# Side-chain replacements in a nanobody against a polyhydroxyalkanoic acid system protein

The target, a polyhydroxyalkanoic acid system protein from Gammaproteobacteria: MFLATINIQRSHQLPLDEIKQKAEQLAQNLTQRIGGRYRWQGDTVHYTYTGVKARIDCGESDILIDINLSFLASVFRGTIEEEVRETLDKHLT

The starting nanobody: QVQLVESGGGLVQAGGSLRLSCAASGSLSSDALAGWYRQAPGKQRELVAAILSVDLTYYADSVKGRFTLSRDNAKNTVYLQMNSLKPEDTAVYYCNVDDGPDYWGQGTQVTVSS

Backbone model:
Amino acid sequence: MFLATINIQRSHQLPLDEIKQKAEQLAQNLTQRIGGRYRWQGDTVHYTYTGVKARIDCGESDILIDINLSFLASVFRGTIEEEVRETLDKHLT
Amino acid sequence: QVQLVESGGGLVQAGGSLRLSCAASGSLSSDALAGWYRQAPGKQRELVAAILSVDLTYYADSVKGRFTLSRDNAKNTVYLQMNSLKPEDTAVYYCNVDDGPDYWGQGTQVTVSS
Repeated sequence: MFLATINIQRSHQLPLDEIKQKAEQLAQNLTQRIGGRYRWQGDTVHYTYTGVKARIDCGESDILIDINLSFLASVFRGTIEEEVRETLDKHLT
Repeated sequence: QVQLVESGGGLVQAGGSLRLSCAASGSLSSDALAGWYRQAPGKQRELVAAILSVDLTYYADSVKGRFTLSRDNAKNTVYLQMNSLKPEDTAVYYCNVDDGPDYWGQGTQVTVSS
């Protein structure tokens, strides 16, 4: 039994407050899709659901997303990654 | 602590249907992950179906379109509706719930005769 991870990095040229709005939209999409909750800690969003934990780090020139999945949740890795990447593509282009 | 009890297994002819139930005793969060595994003699246990949320379910390719996983939080129960059963579905079926700690049932035998 082992954990699966999703690691995504994107460059951006948005102001920090705009990238934080996009990060919050991503966390809200996860909450609506899966459930759970999120909180801010500085420029980082921490999302938590049973079997799914995500960290979204907002930088001035990039955004870093790390998602950890429990063994059972890991079967959804591809679906979650695709939705996260699609959301980022919509909002960062 | 949580105990899982599977029921609904048995002997059925090919083309038939069974509904497996997995009832939990004790406290589970409404967000607990649930799934069904199966293990045929001499084979490794394989994931058959899992549910992360109402809109996110997984089915193994061998059961897509025939099996439906559902969940009744009020009854603390997870179901697997198995339709159009085939002899190759013969296995012991195990319920698994991940609520932080993992819980496993004892298994229920499903036998599909041709």

The site comprised helical target residues R33, I34, F71, L72, A73, V75 and F76, strand residue Y49, and loop residues T50 and S70. The nanobody met this largely nonpolar surface with its three CDR loops and framework residues Y37 and L47. Numbering is sequential along each chain, not by an antibody scheme.

All structures and binding effects here are a model's predictions, presumably reasonable but never measured.

## L33M

With L33M in CDR1, computed binding stayed about level. Leucine had packed against target T50, L72 and A73, and methionine kept the latter two. Either nonpolar side chain seemed adequate, and the starting sequence remained the best design so far.

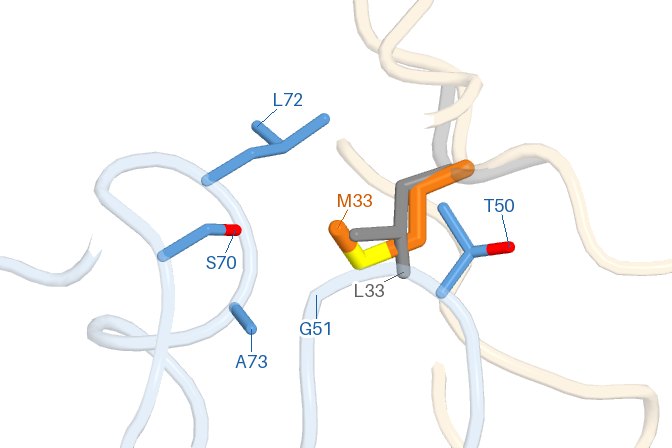
L33M beside target T50, L72 and A73, with the old side chain gray, the new one orange and target residues blue. Only one of the repeated predictions is pictured each time, with dashes for its possible hydrogen bonds; the discussion ignores those that don't recur across predictions.

## D102E

Lengthening a CDR3 acid with D102E made no appreciable difference to computed binding. Aspartate had only grazed target M1, and glutamate found no lasting partner. The replacement was dropped.

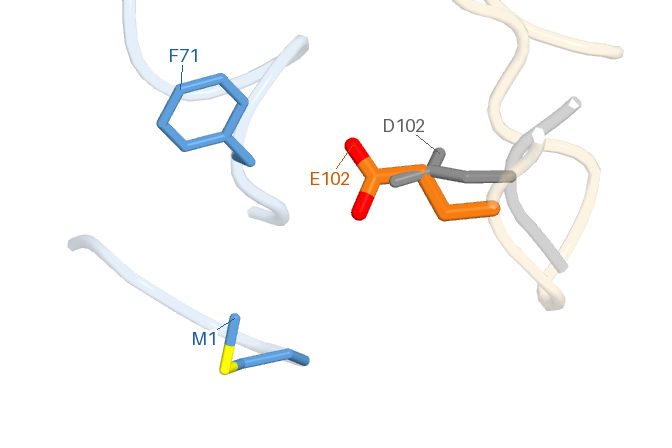
D102E with target M1 and F71.

## D31T

The CDR1 mutant D31T roughly matched the best design so far in computed binding. Threonine preserved the packing on target Y49 and added a hydrogen bond to target T50. Such a bond may merely replace one to water, and the mutant was not kept.

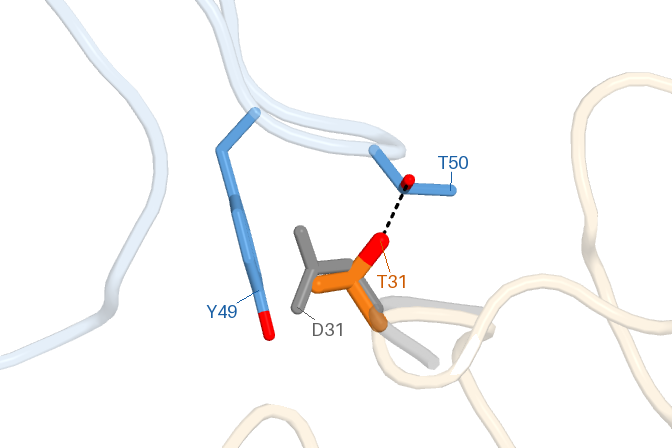
D31T with target Y49 and T50.

## S53L and L56F

Computed binding went down when S53L and L56F were combined in CDR2. Serine had hydrogen-bonded to the backbone of target R33 and packed on target I34, while leucine had rested on target R33 and F76. The mutant could not be placed reliably, so its contacts were unknown. Two larger side chains may have crowded the site, but neither could be blamed alone. Both were discarded.

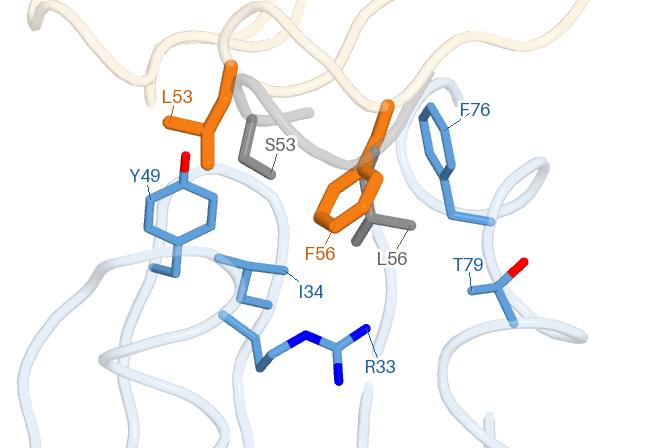
S53L and L56F near target R33, I34, Y49 and F76.

## L56Y

L56Y left computed binding essentially unchanged. Tyrosine retained target R33 and F76, reached target I34, T79 and I80, and hydrogen-bonded to target E83. Binder D55 also gained a salt bridge to target R33. A ring evidently fitted, but the broader contact brought no advantage, and leucine stayed.

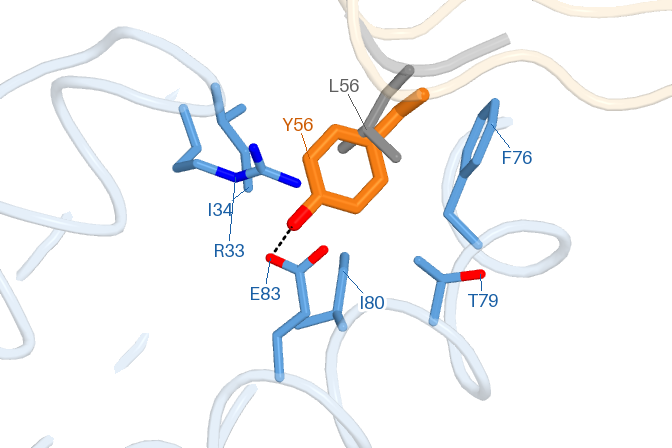
L56Y among target R33, I34, F76, T79, I80 and E83.

## D99N

Removing a CDR3 charge through D99N had little effect on computed binding. Both side chains merely brushed target T50, suggesting a peripheral position. Aspartate was retained.

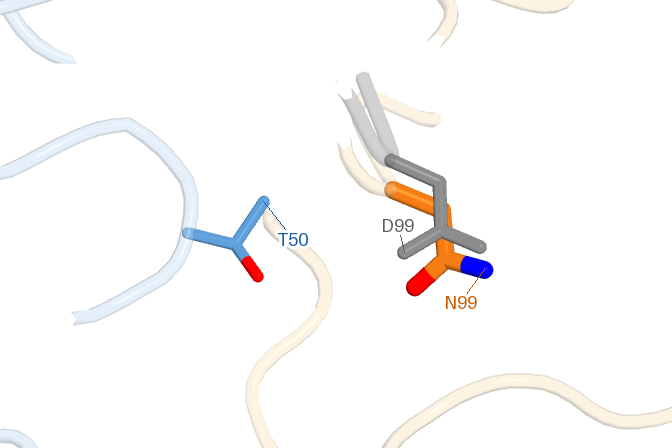
D99N near target T50.

## A34Y and D55R

Together, A34Y in CDR1 and D55R in CDR2 held computed binding about steady. Tyrosine, like alanine, scarcely reached target L72. Arginine lost the hydrogen bond from the position 55 backbone to target R33, and binder A50 lost its packing on target F76. Even a like charge near target R33 was tolerated in this pair, though neither replacement was adopted.

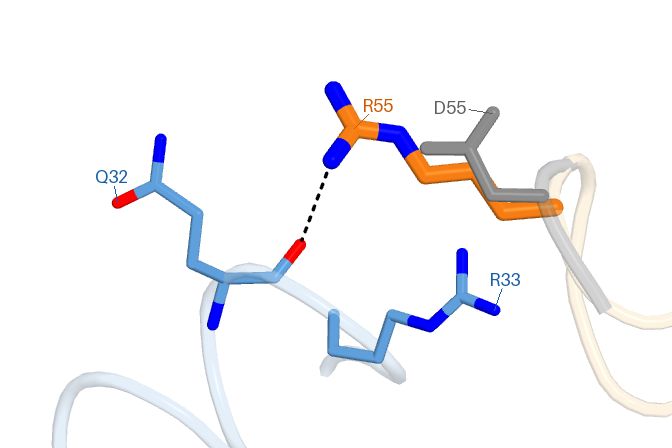
D55R with target Q32 and R33.

## D55N

Computed binding hardly moved with D55N. In place of the bond made through aspartate's backbone, asparagine hydrogen-bonded to the backbone of target R33 and packed against that residue. Position 55 apparently did not need a negative charge, but the mutant was not kept.

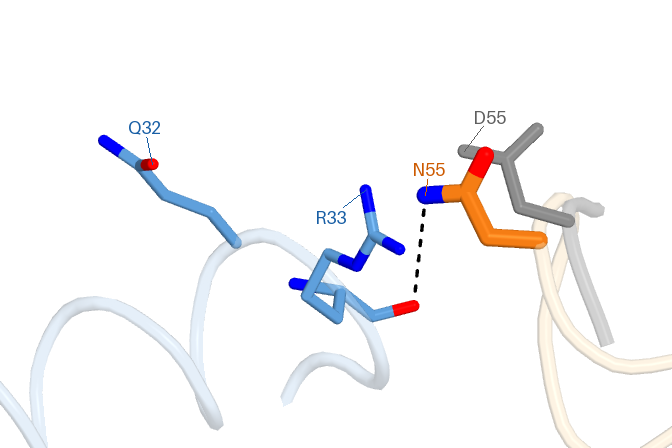
D55N with target Q32 and R33.

## G35S

G35S in CDR1 was about neutral for computed binding. Serine packed against target L72, which glycine had hardly touched, and the binder's D31 backbone bonded to target T50. However, binder Y37, L47 and D98 lost contacts with target F71, V75 and S70, respectively. Gains and losses may have cancelled, and glycine remained.

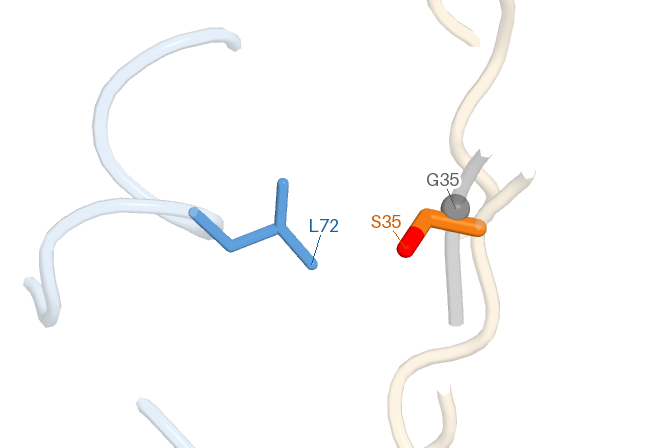
G35S beside target L72.

## D98F

The CDR3 replacement D98F gave much the same computed binding. Aspartate's hydrogen bond to target S70 gave way to packing against target T50, G51 and S70. This loop surface seemed to accept polar or aromatic contact, and the starting sequence still stood.

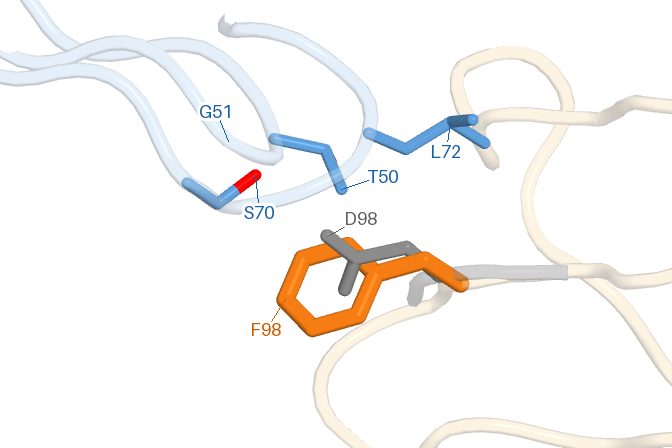
D98F with target T50, G51, S70 and L72.

## S53A

S53A produced no clear shift in computed binding. Alanine, lacking a hydroxyl, lost the bond to the backbone of target R33 and only skimmed target I34. Binder D55 formed a salt bridge with target R33, perhaps compensating. Serine appeared dispensable but was left in place.

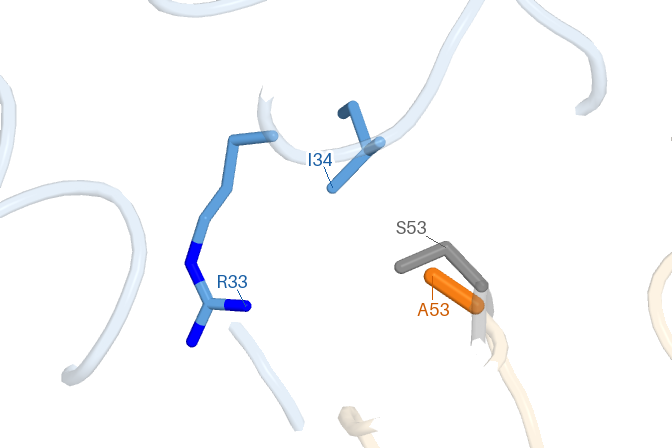
S53A with target R33 and I34.

## N96P

Computed binding went up with N96P, at the base of CDR3. Asparagine had grazed target L72, and proline made no steady contact. Elsewhere, binder D98 gained packing on target L72 and binder L52 on target V52, although the latter had also appeared in neutral mutants. Direct contacts did not explain the gain; proline restricts the backbone and may have steadied the loop. This mutant became the best design so far.

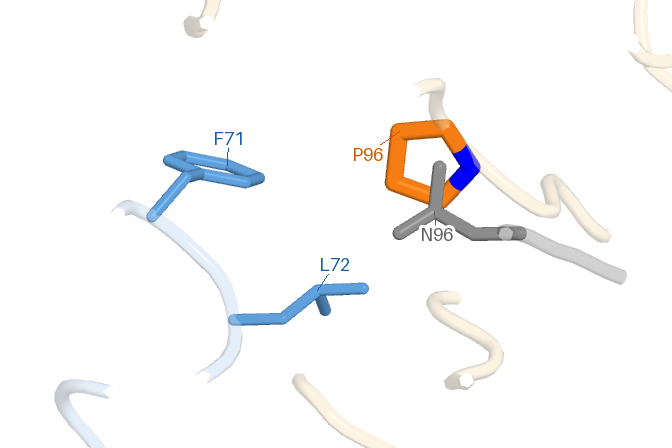
N96P with target F71 and L72.

## L56E

Adding L56E to the proline mutant sent computed binding down. Glutamate formed a salt bridge with target R33 and still touched target F76, while binder L52 lost target V52. Since leucine and tyrosine had both served here, the cost of stripping water from a charge beside phenylalanine probably outweighed the salt bridge. Glutamate was rejected.

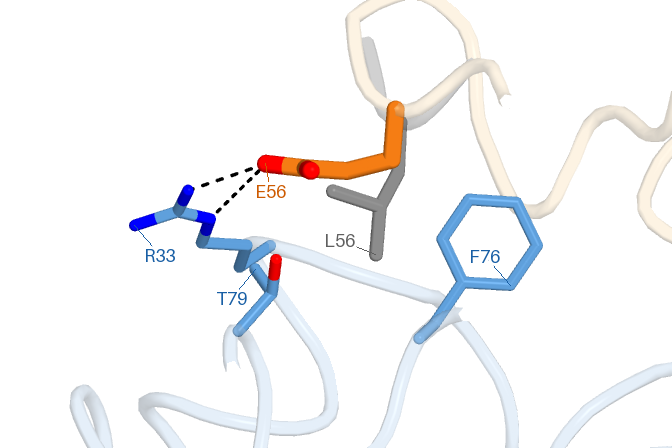
L56E with target R33, F76 and T79.

## L56I and Y103R

The pair L56I and Y103R raised computed binding above that of the proline mutant. Isoleucine kept nonpolar contact with target F76 but not with target R33. Neither tyrosine nor arginine at CDR3 position 103 steadily touched the target. Binder L52 exchanged target V52 for target I80, and binder D98 lost its packing on target L72. Subtle repacking may have helped, but neither replacement was tested alone. Both joined N96P in the best design so far.

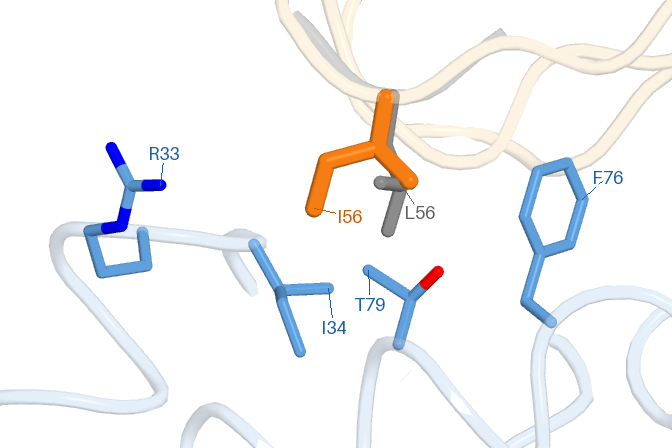
L56I with target R33, I34, F76 and T79.

## Y58K

With Y58K in CDR2, computed binding went up relative to that triple mutant. Lysine packed on target V75 and F76, as tyrosine had, and added a hydrogen bond to the backbone of target V75. Its hydrocarbon stem probably stood in for the ring while its amino group reached a carbonyl. Binder S29, D98 and W104 gained contacts with target T50, L72 and F71, respectively, while binder Y37 lost target L72. The replacement was carried forward.

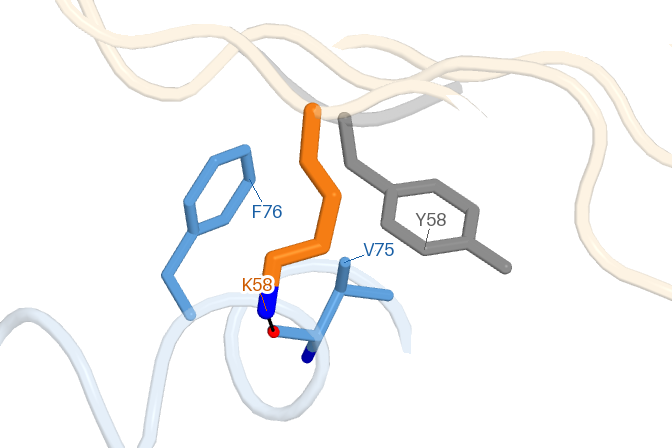
Y58K against target V75 and F76.

## L52T

L52T in CDR2 drove computed binding sharply down from the best design so far. Leucine had packed against target I34, Y49, F76 and I80, with its backbone hydrogen-bonded to Y49. Threonine kept only I34 and F76. The CDR1 hydrogen bonds rearranged, and binder D31 gained a salt bridge to target R37, without rescuing the mutant. The shorter, more polar side chain probably underfilled a hydrophobic pocket, and leucine was kept.

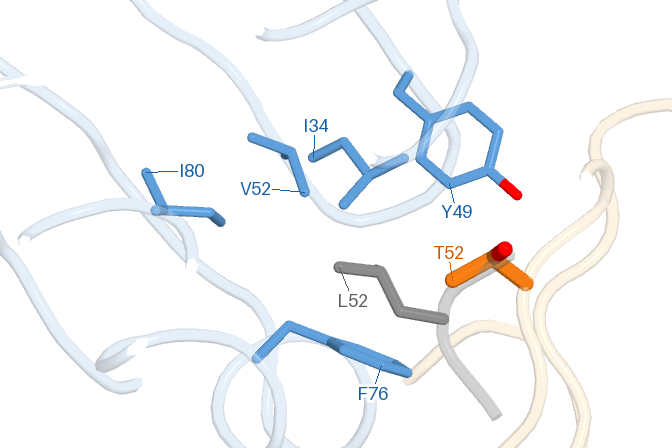
L52T among target I34, Y49, V52, F76 and I80.

## The resulting design

The overall best carried L56I, Y58K, N96P and Y103R: QVQLVESGGGLVQAGGSLRLSCAASGSLSSDALAGWYRQAPGKQRELVAAILSVDITKYADSVKGRFTLSRDNAKNTVYLQMNSLKPEDTAVYYCPVDDGPDRWGQGTQVTVSS

Its computed binding was far above that of the starting nanobody, and its interface was predicted with confidence.

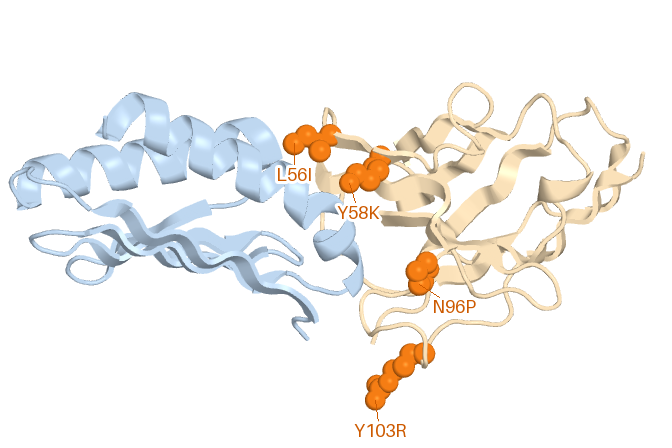
The final complex, with the target pale blue, the binder pale orange and side chains differing from the start as orange spheres.

## What the target wants from a binder

The predictions favored a hydrophobic center in CDR2: leucine at binder position 52, against target I34, Y49, F76 and I80, and an uncharged side chain such as isoleucine at 56, against target F76. At binder position 58 they favored lysine, which combined packing with a bond to the backbone of target V75. Proline at 96 helped, apparently indirectly, whereas the separate contribution of arginine at 103 was unresolved.

Around this center, binder L33 covered target L72 and A73, and framework residues Y37, L47 and W104 met target F71 and V75. Binder positions 31, 53, 55 and 98 supplied hydrogen bonds but tolerated other chemistry.

The predictions argued against threonine at 52, glutamate at 56, and enlarging 53 and 56 together. Extra contacts alone, even salt bridges, did not reliably raise computed binding.